# Case Study: A Minibinder Against Ribosomal RNA Small Subunit Methyltransferase D

The target is ribosomal RNA small subunit methyltransferase D from a gammaproteobacterium, possibly a single domain of it.

Target sequence: MKHQRSLRIIGGKWRGRKVSFSDRKEIRPTGDRIRETLFNWLTNEMADACCLDLFAGSGILGIEALSRGAAKITFVDREKDITNSIKDNLETLGASNFKLRHNDATTFLEETEQVFDVIFLDPPFHQDNLNSLISIIKKRGLSHGLVYVETESTQVFSDLPDYCDIYRQKKAGRVCYGLISIS

Starting binder sequence: QDLRDLSPAEKRRRLFSLRRRFEEAGSPEEAEAVRREYRRAREAWGGSDNELLLSLLDKVEEAVRRHQ

This is the structural model for those sequences.
Amino acid sequence: MKHQRSLRIIGGKWRGRKVSFSDRKEIRPTGDRIRETLFNWLTNEMADACCLDLFAGSGILGIEALSRGAAKITFVDREKDITNSIKDNLETLGASNFKLRHNDATTFLEETEQVFDVIFLDPPFHQDNLNSLISIIKKRGLSHGLVYVETESTQVFSDLPDYCDIYRQKKAGRVCYGLISIS
Amino acid sequence: QDLRDLSPAEKRRRLFSLRRRFEEAGSPEEAEAVRREYRRAREAWGGSDNELLLSLLDKVEEAVRRHQ
Repeated sequence: MKHQRSLRIIGGKWRGRKVSFSDRKEIRPTGDRIRETLFNWLTNEMADACCLDLFAGSGILGIEALSRGAAKITFVDREKDITNSIKDNLETLGASNFKLRHNDATTFLEETEQVFDVIFLDPPFHQDNLNSLISIIKKRGLSHGLVYVETESTQVFSDLPDYCDIYRQKKAGRVCYGLISIS
Repeated sequence: QDLRDLSPAEKRRRLFSLRRRFEEAGSPEEAEAVRREYRRAREAWGGSDNELLLSLLDKVEEAVRRHQ
């Protein structure tokens, strides 16, 4: 039997509800403290927002966004079991304003016709293609708002292209995270 | 219409649109139209206690100053 883990939704209409997911090495959900900081930064940005959780994993970032009033969320993950697990959690919560995409992140960005108010870029730390993903988002005009970036690289934020602006930035242990725009 | 009636998301979309339109303006007339829209947004929202919105306004102002 696979081990299951759970995370609590911190705020919004589902505050205190649990999200279940498989205890897998490739799923490393954003910690409670970081999620609390992020959604405090986004306090005034969630209502009616169209959001993308590009490396959904447990789905906790996208689910938190819905809980706090996002108009809709697209969850992308390359693993079918992960998108199915996110679907199960969303159905248990009674959510209806979501899309699930079993797809590679790069392929999704090259194909989508959606434009997003908030994009969560939380790739697995062993895969370091944030600059490539930022370039695609710029080229295709996929953001008209904010982009959350989470990384263990100490250089991602200092090496951002000139068309990016940093609005928020923090470090928690080995994790660097922040809010940027891609113009 | 009334900029004060916009939701936070609509305000954010407007500011990102203004910044892009200013950077991409192909004539002095286009640039001045964007400047007028920016000034109205600053007047309507510049007194907000929404710190992220104010940060976005400041980024648009930086772009305007660079092209004066």

All structures and binding outcomes below are computed, not measured, and experiments might show something different.

1. When introduced into this binder, the starting design, P8L is predicted to impair binding to the target. Residue 8 lies on the binder's first helix, where proline touches the target's N44, a helix residue. With leucine, the model no longer settles on a reliable placement, so the new contacts cannot be read. Leucine is bulkier and more flexible than proline, which may suit this spot less well. P8 is kept.

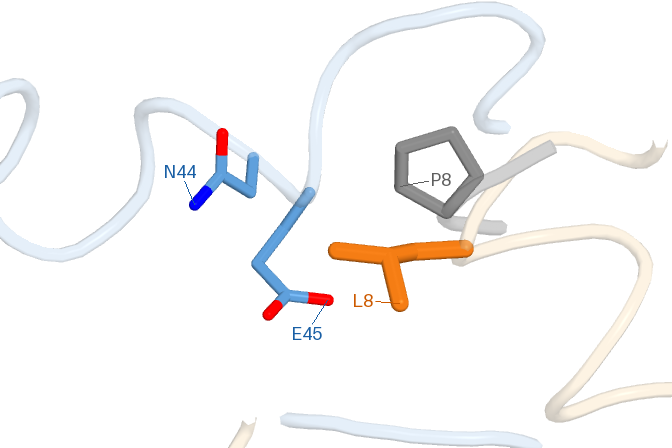
Close-up of P8L, with the old side chain in gray, the new one in orange and target residues N44 and E45 in blue. Only one of the repeated predictions is pictured each time, with dashes for its possible hydrogen bonds; a bond that most other predictions lack is treated as absent in the text.

2. Relative to the current lead, S55H is predicted to make the interaction with the target stronger. Position 55 is on the binder's third helix, facing the target strand residue Y167. Serine already touches Y167, and so does histidine, whose larger aromatic ring probably offers it more surface. The whole pose also shifts: the binder's R12 gains a hydrogen bond to the backbone of H144 but leaves E45 and L146, P8 leaves N44, and the backbone of L52 now bonds to Y167. H55 is carried forward.

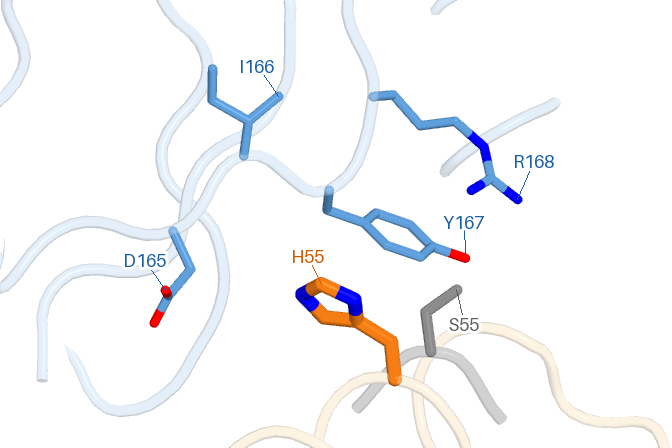
Close-up of S55H beside target residues D165, I166, Y167 and R168.

3. In the L56M variant, the binder's predicted hold on the target is weaker. Residue 56, next to H55 on the third helix, has no steady target contact in the current lead. Methionine does reach Y167, and P8 regains N44. Against that, R12 loses its hydrogen bond to the backbone of H144, and L52 loses L146. With contacts both won and lost, the interface does not clearly explain the result. L56 stays.

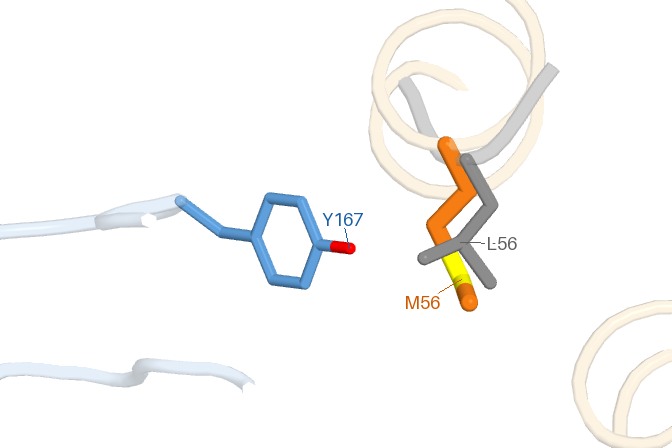
Close-up of L56M beside target residue Y167.

4. This mutant carries A9L, which is predicted to outperform the current lead in binding the target. Residue 9 is on the first helix, and its alanine makes no steady contact. Leucine reaches D48, A49 and D117, all in target loops. R12 touches E45 again, although it gives up its salt bridge with D117 and its hydrogen bond to the backbone of H144. The likely benefit is size: leucine covers surface that alanine is too short to reach. L9 is carried forward.

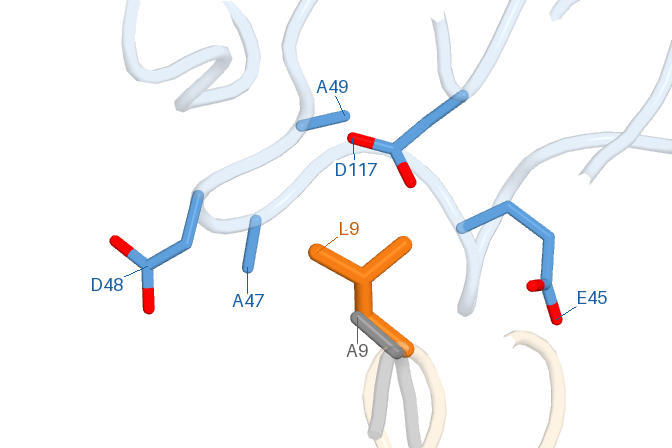
Close-up of A9L beside target residues E45, A47, D48, A49 and D117.

5. If we introduce R12M and F16H together, what we expect to see is tighter binding. Both positions are on the first helix. R12 holds E45 through a salt bridge and also bonds to the backbone of E45 and D117; M12 gives up these polar links but touches E45, D117, G145 and L146. F16 rests against H144, G145 and S181; H16 keeps the first two and adds a hydrogen bond to the backbone of I182. Elsewhere, H55 now bonds to R168 and to the backbone of Y167, and L56 touches Y167. Histidine's ability to hydrogen-bond, which phenylalanine lacks, may help, but the two substitutions are not separated. Both are carried forward.

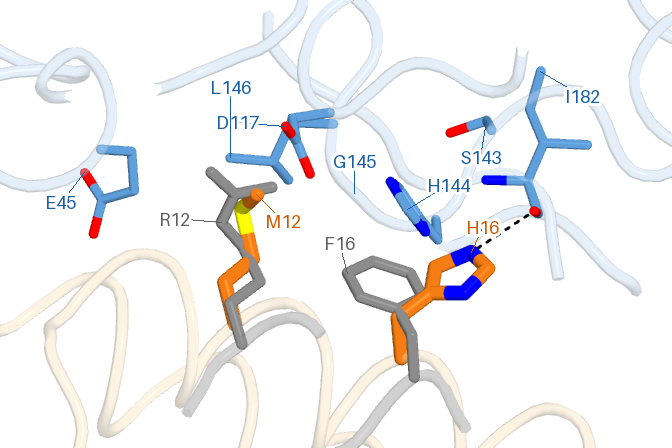
Close-up of R12M and F16H beside target residues E45, D117, S143, H144, G145, L146 and I182.

6. When introduced into this binder, L9Y is predicted to impair binding to the target severely. L9 lies against D48, A49 and D117. With tyrosine, the predicted complex is too uncertain for its contacts to be interpreted. Tyrosine is larger than leucine and carries a polar hydroxyl, so it may simply be too big for the space leucine fills. L9 stays.

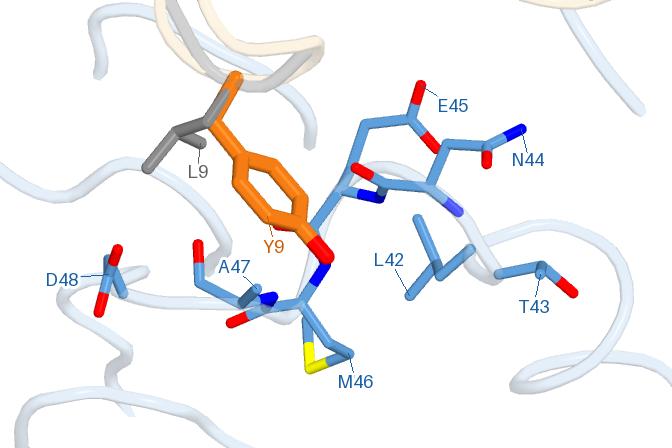
Close-up of L9Y, laid onto the earlier design's pose, beside target residues L42, T43, N44, E45, M46, A47 and D48.

7. Relative to the current lead, H16Q with R20S is predicted to make the interaction with the target much weaker. Both residues are on the first helix. H16 touches H144 and G145 and bonds to the backbone of I182; Q16 keeps only H144. R20 has slight contact with G141, I182 and S183, and S20 has none that lasts. New salt bridges, from E51 to R168 and from K59 to D165, do not make up for this in the prediction. Losing histidine's ring may matter, but the pair cannot be untangled. Neither substitution is kept.

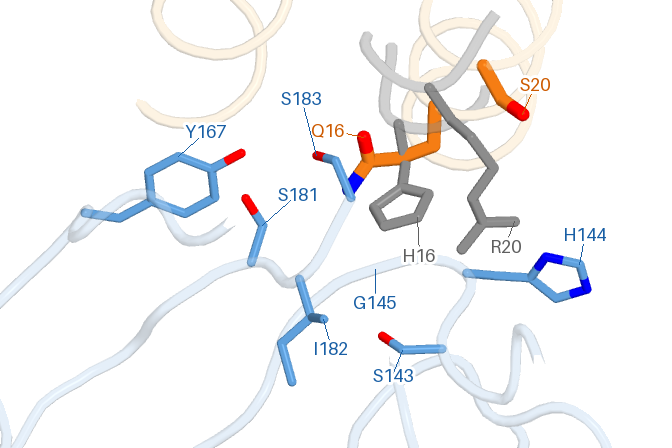
Close-up of H16Q and R20S beside target residues S143, H144, G145, Y167, S181, I182 and S183.

8. In the variant with L6M and M12R, the binder's predicted hold on the target is much weaker. Residue 6 is in a loop and has no steady target contact with either side chain. At position 12, on the first helix, arginine restores the salt bridge with E45 and a hydrogen bond to the backbone of D117, but loses G145. On the third helix, H55 loses its bonds to R168 and to the backbone of Y167, and L56 leaves Y167. Uncharged methionine may be easier to bury here than arginine, though L6M clouds the comparison. L6 and M12 remain.

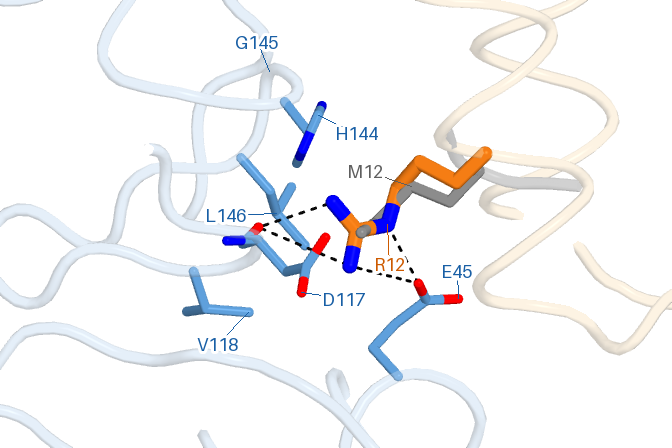
Close-up of M12R beside target residues E45, D117, V118, H144, G145 and L146.

9. This mutant carries R13Y, which is predicted to underperform the current lead in binding the target by a wide margin. R13, on the first helix, forms a salt bridge with the loop residue D117. The model gives no dependable placement for the tyrosine version. Tyrosine has no positive charge to pair with an aspartate, which probably accounts for at least part of the loss. R13 stays.

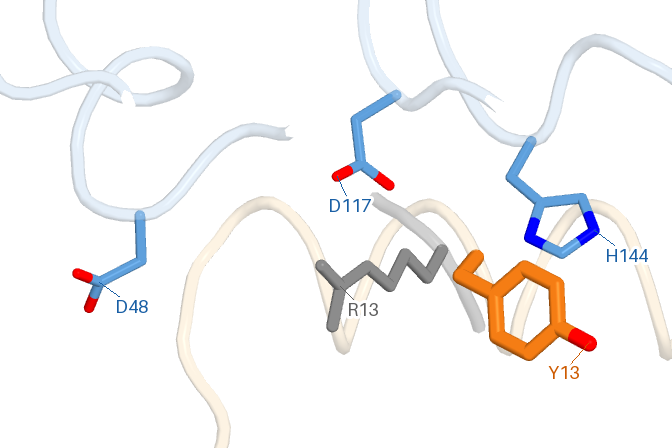
Close-up of R13Y beside target residues D48, D117 and H144.

10. If we introduce N50G, what we expect to see is much looser binding. N50 sits in the loop before the third helix and touches N44 on the target. Once it becomes glycine, the predicted arrangement is no longer trustworthy. Glycine has no side chain to offer N44, and its added flexibility may also loosen the loop. N50 is retained.

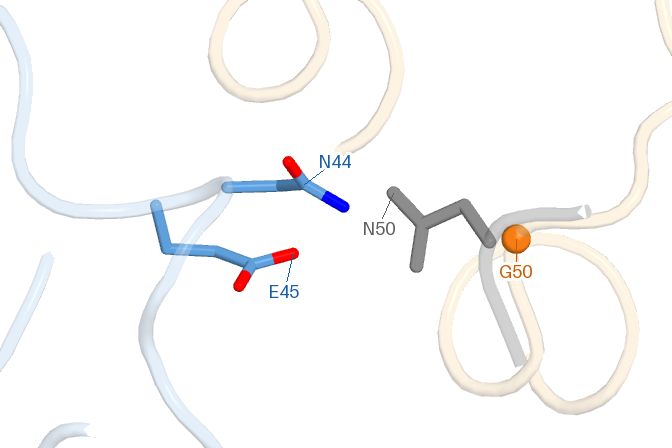
Close-up of N50G beside target residues N44 and E45.

11. When introduced into this binder, P8K and L56P together are predicted to impair binding to the target severely. P8 touches N44 from the first helix, and L56 touches Y167 from the third. Neither replacement has a contact that can be read with confidence. Proline tends to disrupt a helix, so L56P may disturb the third one, but the harm cannot be divided between the two substitutions. Both original residues stay.

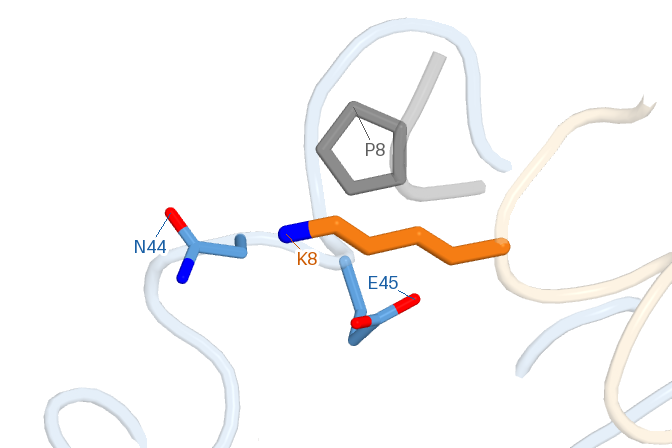
Close-up of P8K beside target residues N44 and E45.

12. Relative to the current lead, K59L is predicted to make the interaction with the target much weaker. K59, on the third helix, lies against the strand residues D165 and Y167. With leucine, the modelled pose becomes unreliable. Leucine could still offer a greasy surface to Y167, but it lacks the positive charge that suits the neighboring D165. K59 stays.

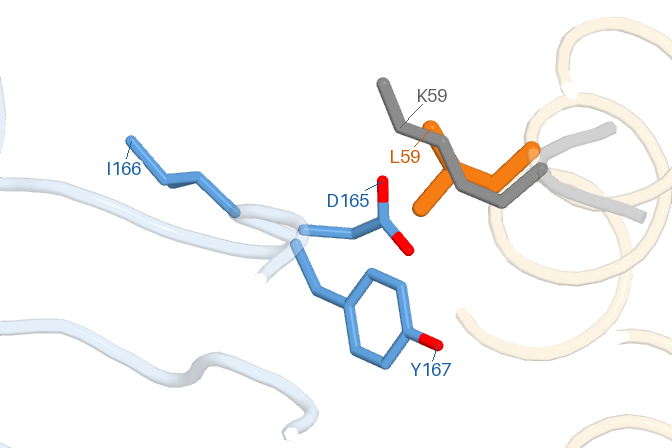
Close-up of K59L beside target residues D165, I166 and Y167.

13. In the N50K variant, the binder's predicted hold on the target is much weaker. The loop residue N50 again starts from its contact with N44. Lysine leaves no well-defined interface to examine. It is longer than asparagine and charged, and the uncharged N44 gives that charge no partner, which may be why it fits poorly. N50 is retained.

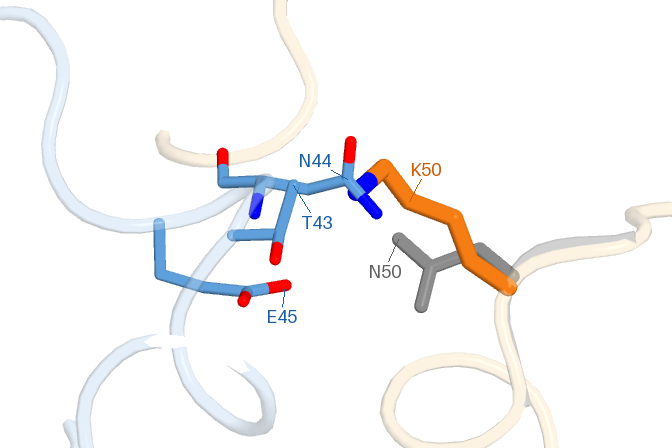
Close-up of N50K, laid onto the earlier design's pose, beside target residues T43, N44 and E45.

14. This mutant carries K59E, which is predicted to underperform the current lead in binding the target by a wide margin. K59 touches D165 and Y167 from the third helix. The glutamate version has no pose firm enough to interpret. Glutamate puts a negative charge near the negative D165, so repulsion is a reasonable inference. K59 stays.

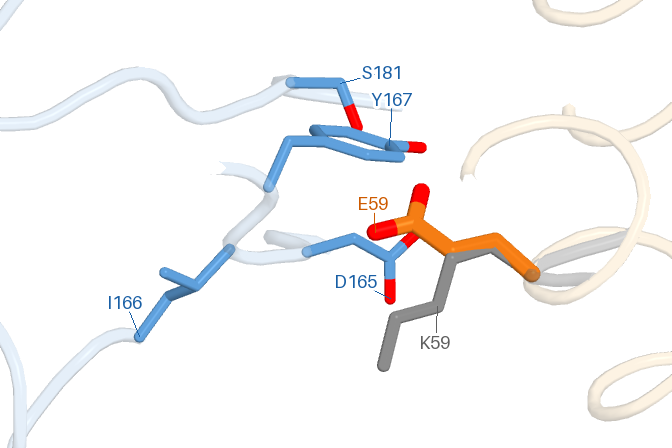
Close-up of K59E, laid onto the earlier design's pose, beside target residues D165, I166, Y167 and S181.

15. If we introduce L9A, what we expect to see is much looser binding. This returns position 9, on the first helix, to its starting residue. L9 touches D48, A49 and D117; with alanine, the model loses its confident placement. Alanine is probably too small to cover that surface. L9 stays.

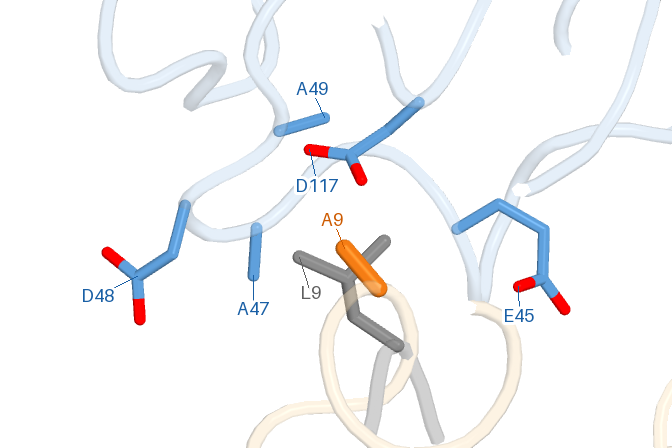
Close-up of L9A beside target residues E45, A47, D48, A49 and D117.

The overall best is therefore the mutant from paragraph 5, which carries S55H, A9L, R12M and F16H. It is predicted to bind far better than the starting design, and its modelled interface is confident.

Final binder sequence: QDLRDLSPLEKMRRLHSLRRRFEEAGSPEEAEAVRREYRRAREAWGGSDNELLLHLLDKVEEAVRRHQ

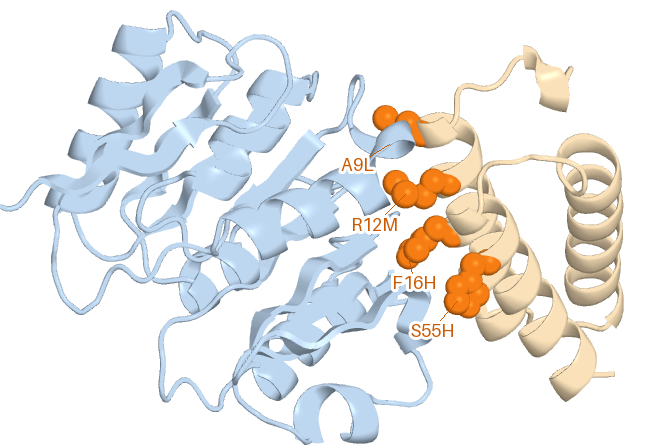
The whole final complex, with the target in pale blue, the binder in pale orange and the side chains that differ from the start as orange spheres.

What does this target want from a binder? The predictions favor two helices that share the work. On the first, position 9 needs a mid-sized greasy side chain: leucine is favored over both the smaller alanine and the larger tyrosine. Position 13 needs a positive charge for D117. Methionine at 12 and histidine at 16 look favorable beside E45, G145, L146 and H144, but they arrived together, and their replacements were tested only alongside other changes. Proline at 8 is favored over leucine, while the case against lysine there is less certain.

In the loop, position 50 favors asparagine beside N44, with neither glycine nor lysine a good substitute. On the third helix, histidine at 55 suits Y167 and R168, and lysine at 59 suits D165 and Y167. Avoid removing or reversing that lysine's charge. Leucine at 56 is favored over methionine, though the contacts do not say why, and proline there is a doubtful choice.